Designing a nanobody against a Flavobacteriales protein

A methionine on a strand, with aromatic residues nearby and polar loops around it, marks this site on a carboxypeptidase regulatory-like domain-containing protein from a Flavobacteriales bacterium. Every structure and change in binding here is predicted by computation, and none is confirmed by measurement.

Target: MHRPRSYMYAFLVMLSCITVLSGCYKEKPTKAAITVVDVNNKPVADATVRLYCNTTNCIVDVTEQTGSDGTANFDFKNNTEYMLFIEAYKGALKSSPNNYISLQERKTGSLTVMIK

Starting nanobody: QVQLVETGGGLVQAGGSLRLSCAASGNISSIRAMGWFRQAPGKQRELVAAILRKGNTLYADSVKGRFTISRDNTKGSVYLQMNSLKPEDTAVYYCAAFVRTDYGFEAEYWGRGTQVTVSS

Predicted starting complex, target first:
Amino acid sequence: MHRPRSYMYAFLVMLSCITVLSGCYKEKPTKAAITVVDVNNKPVADATVRLYCNTTNCIVDVTEQTGSDGTANFDFKNNTEYMLFIEAYKGALKSSPNNYISLQERKTGSLTVMIK
Amino acid sequence: QVQLVETGGGLVQAGGSLRLSCAASGNISSIRAMGWFRQAPGKQRELVAAILRKGNTLYADSVKGRFTISRDNTKGSVYLQMNSLKPEDTAVYYCAAFVRTDYGFEAEYWGRGTQVTVSS
């Protein structure tokens, strides 16, 4: 019984890889992850983040709250490209105007914005 | 490489109009979007308007309804029609070309800029 465990692990690992590969053919949505920080570069929870374009050719106006890590996550149902303005605020603290993000279809775009 | 050349800037009275043009040359097939930025003295550069290859448009709130971005389908040219100009529109206007990155597409190529001055 020099290698009985080696054969069992190799078989189970191959079987796990096969099942994982079989389950992974779903199309990825377009997503955004916006992190809000303060003037000390610390994450800000419970901040409001708005992504919008506000034209006849791009009707997006969506809002999410940041979690404990300071990140607001957006999952777009229409899996396409976007260019969107970002507005972030908490109380009287707000981001500089005219922050924007560009998003590729099927990918997650990320940006950090500061409120002050 | 992509080269961008802006034309059409100048001096105009408040309430007037200007049309900016931006001609792109070089590897224009790599361009995902084109846009106009502006920078007034002592201010940060800001996005004014953009048009995606698929035709989606974006306008800053301060210019919506007054400015119109358009694209020549046969060329890599983009235009900004600026109507009802105000003194606060005074800035250097830059054309930019957005190319694909790992995270999206970013303004990698810039023109030298064209001055727009709106007098009262």
């Amino acid at each position: 019984m020099h290698r009985p465990r080696s054969y069992m692990y190799a078989f189970l690992v191959m079987l796990s890889c096969i099942t994982v590969l079989s389950g992974c053919y779903k199309e990825k949505p377009t997503k955004a992850a916006i992190t809000v920080v303060d003037v000390n570069n610390k994450p800000v929870a419970d901040a409001t983040v708005r992504l919008y374009c506000n034209t006849t050719n791009c009707i997006v106006d969506v809002t999410e709250q940041t979690g404990s890590d300071g990140t607001a996550n957006f999952d777009f149902k229409n899996n396409t490209e976007y260019m969107l303005f970002i507005e972030a605020y908490k109380g009287a603290l707000k981001s500089s105007p005219n922050n924007y993000i560009s998003l590729q279809e099927r990918k997650t775009g990320s940006l950090t914005v500061m409120i002050k | 490489q992509v080269q961008l050349v802006e034309t059409g800037g100048g001096l105009v009275q408040a309430g007037g109009s200007l049309r900016l043009s931006c001609a792109a040359s070089g590897n224009i097939s790599s361009i995902r979007a084109m846009g106009w930025f502006r920078q007034a003295p002592g201010k940060q550069r800001e996005l004014v308007a953009a048009i995606l290859r698929k035709g989606n448009t974006l306008y800053a709130d301060s210019v919506k309804g007054r400015f119109t971005i358009s694209r020549d389908n046969t060329k890599g040219s983009v235009y900004l029609q600026m109507n009802s100009l105000k003194p606060e529109d005074t800035a250097v206007y830059y054309c930019a070309a957005f190319v694909r990155t790992d995270y999206g597409f970013e303004a990698e190529y810039w023109g030298r800029g064209t001055q727009v001055t709106v007098s009262s």

Numbering runs sequentially along each chain, without an antibody scheme. Substitutions are always in the binder, and target residues are labelled as such. Each mutant is made from the best design so far and compared with it.

Q: G55 hydrogen-bonds through its backbone to target N57, and N56 grazes target N57 and E81. Is the G55D, N56Q mutant predicted to bind better, worse or the same?

A: Worse. D55 keeps the bond and Q56 rests on target C58, but binder T57 loses its backbone bond to target T55, which may explain the drop.

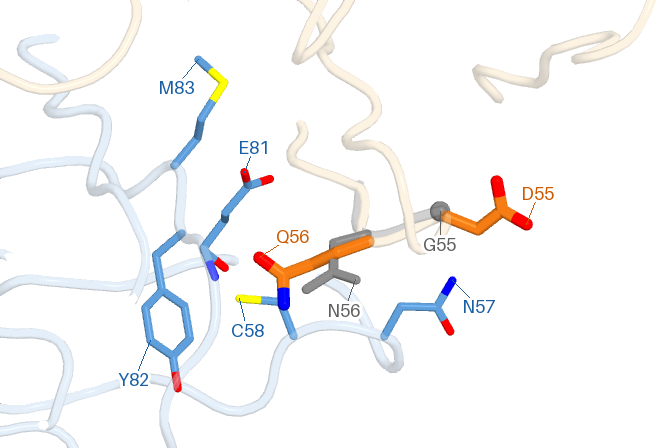
N56Q and G55D near target N57, C58 and E81, with old side chains gray, new ones orange and target residues blue. Here and below, any dashes link polar atoms that lie close in one sampled model; the text follows the consensus of the predictions, so the two can differ.

Q: A33 brushes target M83, and T57's backbone bonds to target T55. Are A33G and T57A likely to reinforce the interaction?

A: No, it is likely undermined badly. No reliable pose emerges, so the contacts cannot tell us why.

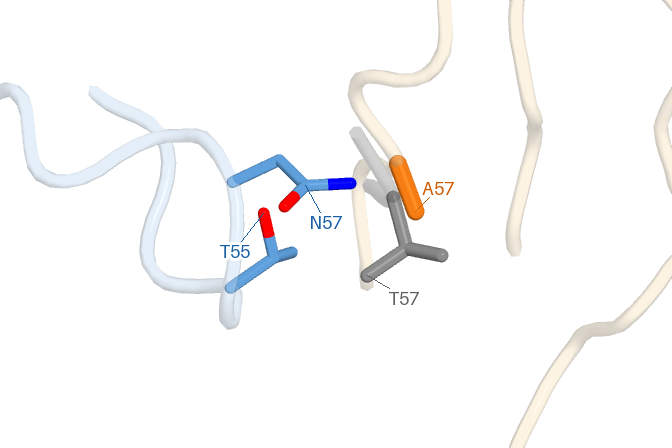
T57A beside target T55 and N57.

Q: L58 lies against target C53, M83 and F85, while D102 and Y103 skim the region around target Q104. Are L58S, D102G and Y103G predicted to help or hurt?

A: They help, and all three carry forward. S58 keeps those contacts and adds a hydrogen bond to the target M83 backbone. Binder T57 now bonds to target N57, and binder Y59 pairs backbones with target C53. The glycines touch little. A smaller residue at 58 may let CDR2 settle closer, though the credit is shared.

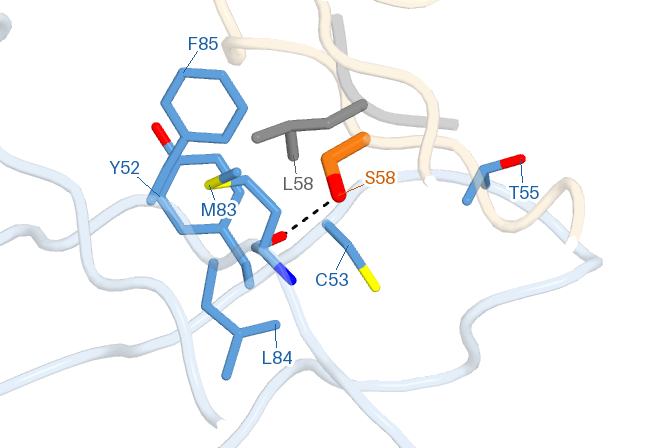
L58S among target C53, M83 and F85.

Q: L52 rests on target E81 and Y82, and F98 on target M83 and Y100. Is L52P with F98L modelled as better, worse or the same?

A: Far worse, with no dependable pose. Proline may distort CDR2, or leucine may cover the hydrophobic patch less fully than a ring.

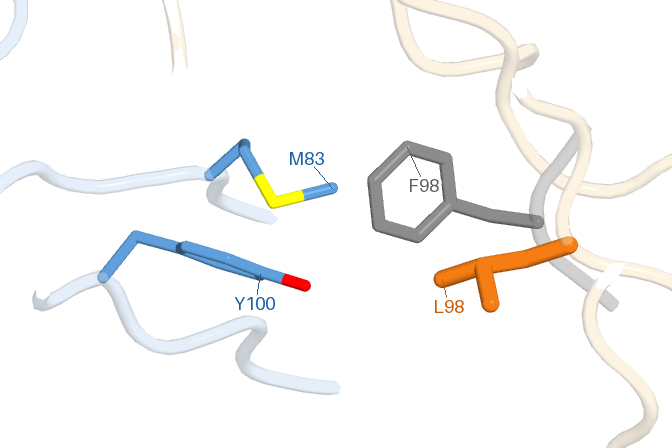
F98L by target M83 and Y100, overlaid on the earlier pose.

Q: L52 contacts target E81 and Y82, and S58 bonds to the target M83 backbone. Are L52D and S58A likely to strengthen binding?

A: No, they likely weaken it greatly, and the placement becomes uncertain. Aspartate would put negative charge near target E81, and alanine has no hydroxyl to offer.

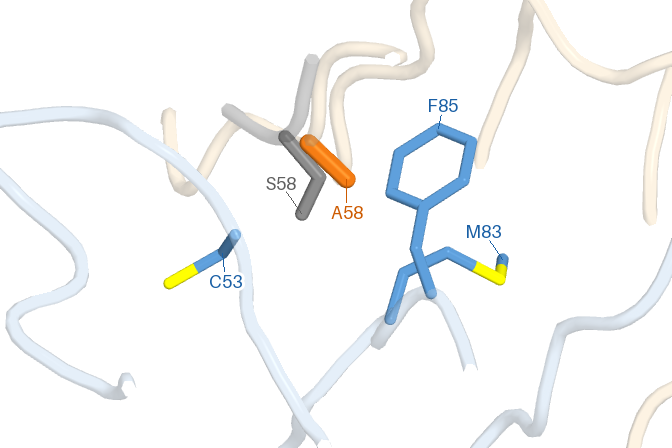
S58A by target C53, M83 and F85, overlaid on the earlier pose.

Q: R32 forms a salt bridge with target E81, S58 bonds to target M83, and F105 lies on target E81, S102 and Q104. Should we expect R32H, S58M and F105M to help or hurt?

A: They hurt badly. H32 trades the salt bridge for a hydrogen bond, M58 packs without serine's bond, and M105 retains only target S102. Binder G55 and T57 lose backbone bonds to target N57, suggesting that CDR2 is displaced.

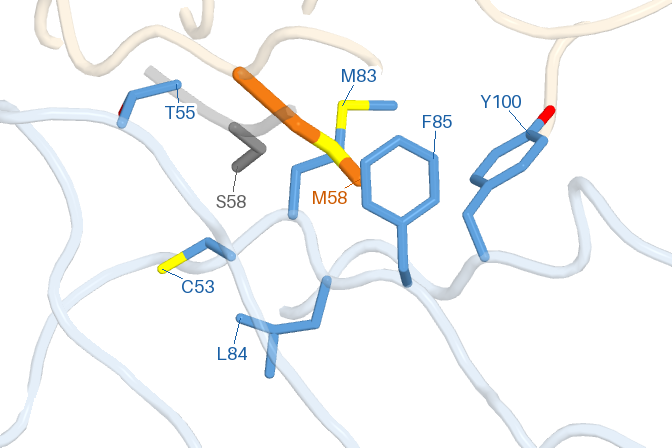
S58M near target M83, L84 and F85.

Q: S58 sits against target C53, M83 and F85, while G102 and G104 graze target Q104. Is the S58Q, G102D, G104P mutant predicted to be better, worse or the same?

A: Far worse. The pose shifts, Q58 lacks serine's bond, and binder T57 loses bonds to target T55 and N57. D102 and P104 make no lasting contact. Glutamine may be too long here.

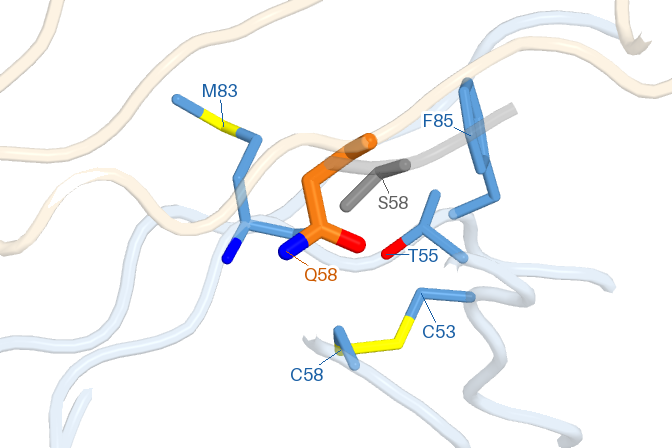
S58Q near target C53, C58 and M83.

Q: R32 pairs with target E81, N56 brushes target N57 and E81, and F98 covers target M83 and Y100. Are R32N, N56R and F98I likely to reinforce the interaction?

A: No, it is likely much weakened, and no convincing pose appears. Losing the charge at 32 or the ring at 98 could be responsible, but we cannot separate the three.

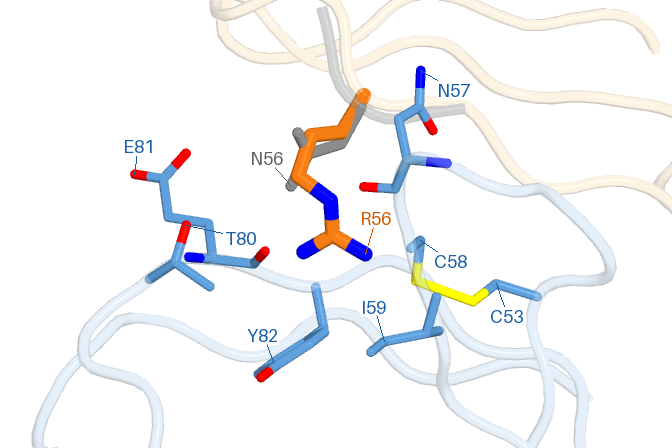
N56R near target N57, E81 and Y82, overlaid on the earlier pose.

Q: S58 bonds to the target M83 backbone, and R100 to target Q104. Are S58E and R100F predicted to help or hurt?

A: They hurt severely, leaving no trustworthy pose. Glutamate would push a charge against largely nonpolar neighbours, and phenylalanine cannot replace arginine's hydrogen bond.

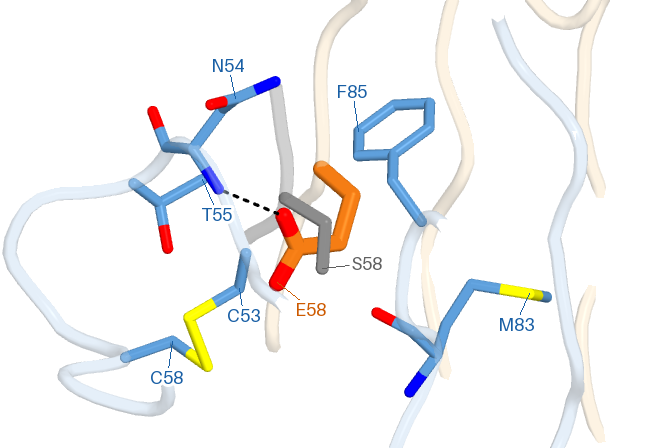
S58E among target C53, M83 and F85.

Q: N56 skims target N57 and E81, G103 skims target S102 and Q104, and F105 packs against target E81, S102 and Q104. Is N56G, G103V, F105A computed to be better, worse or the same?

A: Far worse. G56 and A105 make only glancing contact, and V103 nothing steady. Binder R32 gains a bond to target S102, but that apparently cannot offset the lost contacts of the CDR3 loop.

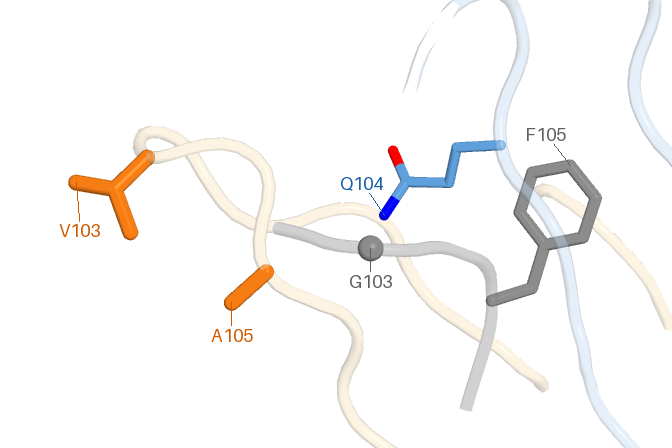
F105A and G103V near target Q104, with the old binder overlaid on the new pose.

Q: T57 bonds to target T55 and N57, S58 bonds to target M83, and G104 grazes target S102 and Q104. Are T57W, S58A and G104A likely to tighten binding?

A: No, they likely loosen it greatly. W57 merely leans on target N57, A58 on target M83, and A104 touches little. Binder Y59 also loses its backbone bonds to target C53 and N54, so the CDR2 network seems to unravel.

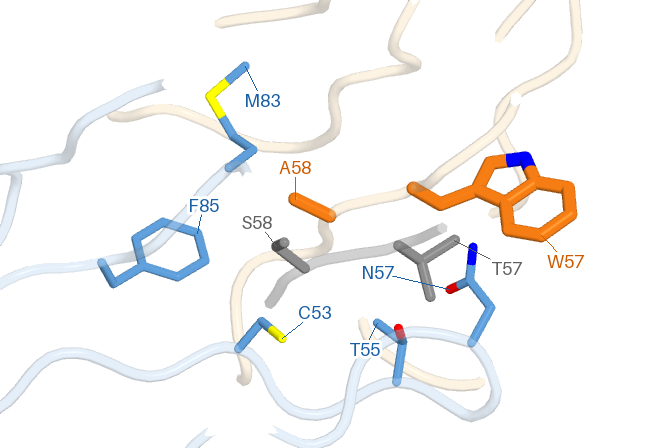
T57W and S58A near target T55, N57 and M83.

Q: N56 lightly touches target N57 and E81, Y59 bonds through its backbone to target C53 and N54, and F105 lies on target E81, S102 and Q104. Are N56R, Y59T and F105M expected to help or hurt?

A: They help, and all are kept. R56 stretches over target C58 and Y82 and bonds to the target E81 backbone. T59 keeps the old bonds and adds one to the target N54 backbone. M105 rests on target M83 and S102. The added bonds plausibly contribute. Notice that N56R and F105M each appeared in a losing mutant, so the accompanying substitutions matter.

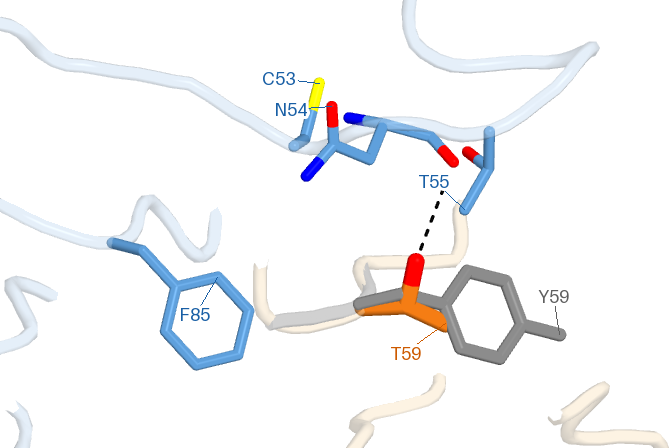
Y59T beside target C53, N54 and T55.

Q: R56 bonds to target E81, T57 to target T55 and N57, and M105 contacts target M83 and S102. Is R56S, T57L, M105T predicted to be better, worse or the same?

A: About the same, so it is not adopted. S56 and T105 barely reach the target, but L57 preserves the backbone bonds. New backbone bonds from binder R53 and K54 to target E81 may compensate for the losses.

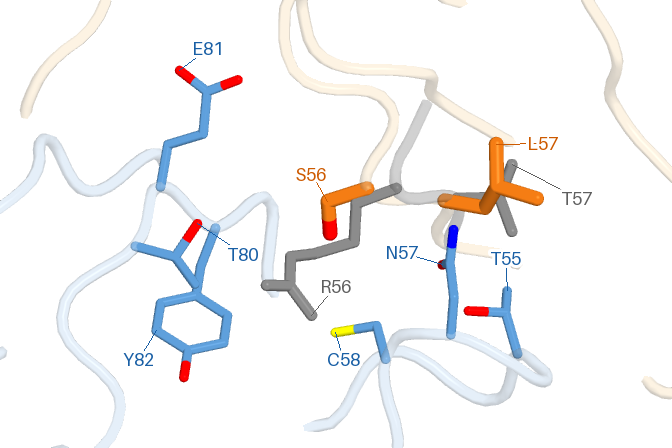
T57L and R56S near target T55, N57 and E81.

Q: S58 bonds to target M83, T59 to target C53 and N54, and R100 now forms a salt bridge with target E81. Are S58E, T59Y and R100E likely to reinforce the interaction?

A: No, it is likely undermined severely, with no credible pose. Tyrosine served at 59 before, so suspicion falls on the glutamates, one in a nonpolar spot and one near target E81.

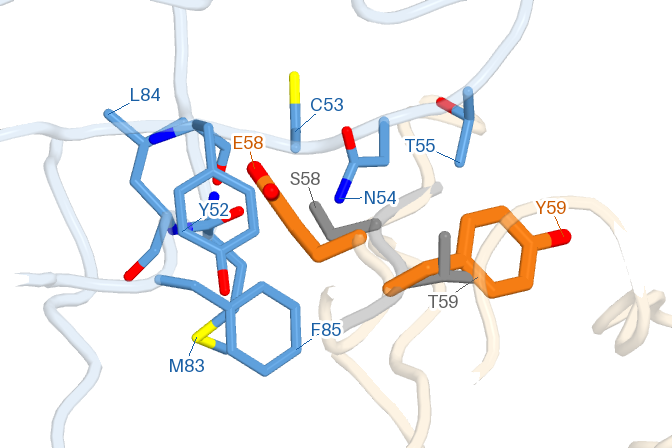
T59Y and S58E near target C53, N54 and M83, overlaid on the earlier pose.

Q: T101 just brushes target Q104, and A107 has no lasting contact. Are T101L and A107P predicted to help or hurt?

A: They help, and both stay. L101 settles on target S102 and Q104, while P107 grazes target Y100. Binder G102 and G103 gain backbone bonds to target S102, although binder R100 and M105 lose polar contacts. Leucine's packing and proline's stiffness may together reseat CDR3.

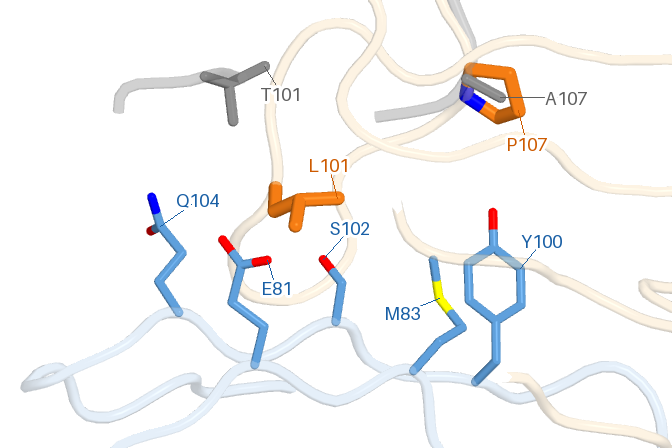
T101L and A107P near target Y100, S102 and Q104, with the old binder overlaid on the new pose.

Q: T57 bonds to target T55 and N57, L101 rests on target S102 and Q104, and P107 grazes target Y100. Is T57Y, L101I, P107L modelled as better, worse or the same?

A: Far worse. Y57 keeps the backbone bonds and reaches target T56, but I101 and L107 make no steady contact. Binder G102 loses its bond to target S102, and binder K54 its salt bridge to target E105. CDR3 probably slips.

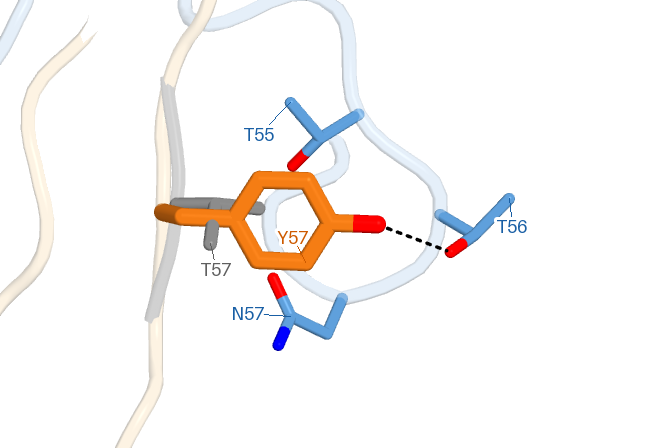
T57Y beside target T55, T56 and N57.

The best design overall carries N56R, L58S, Y59T, T101L, D102G, Y103G, F105M and A107P. It is predicted to bind far better than the start, with a confidently modelled interface.

Final nanobody: QVQLVETGGGLVQAGGSLRLSCAASGNISSIRAMGWFRQAPGKQRELVAAILRKGRTSTADSVKGRFTISRDNTKGSVYLQMNSLKPEDTAVYYCAAFVRLGGGMEPEYWGRGTQVTVSS

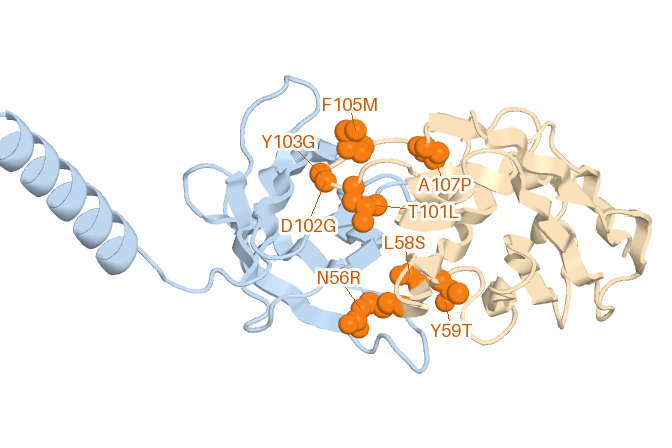
The final complex, target pale blue and binder pale orange, with changed side chains as orange spheres.

What does this target want? Since the substitutions come in groups, each preference is an inference. The predictions favor hydrophobic cover for target M83, F85 and Y100, supplied by binder F37, L47, L52 and F98, and positive charges at binder 32 and 54, facing target E81 and E105. In CDR2 they favor serine at 58 and threonines at 57 and 59, bonding to the target M83 backbone and the target loop from C53 to N57. Arginine fits at 56 but seems dispensable. In CDR3 they favor leucine at 101, proline at 107, and glycines at 102 and 103 whose backbones meet target S102.

The predictions argue against acidic residues at binder 52, 58 or 100, against losing the ring at 98, and against disturbing the CDR2 backbone bonds. Above all, every mutant that replaces binder S58 is predicted to bind far worse.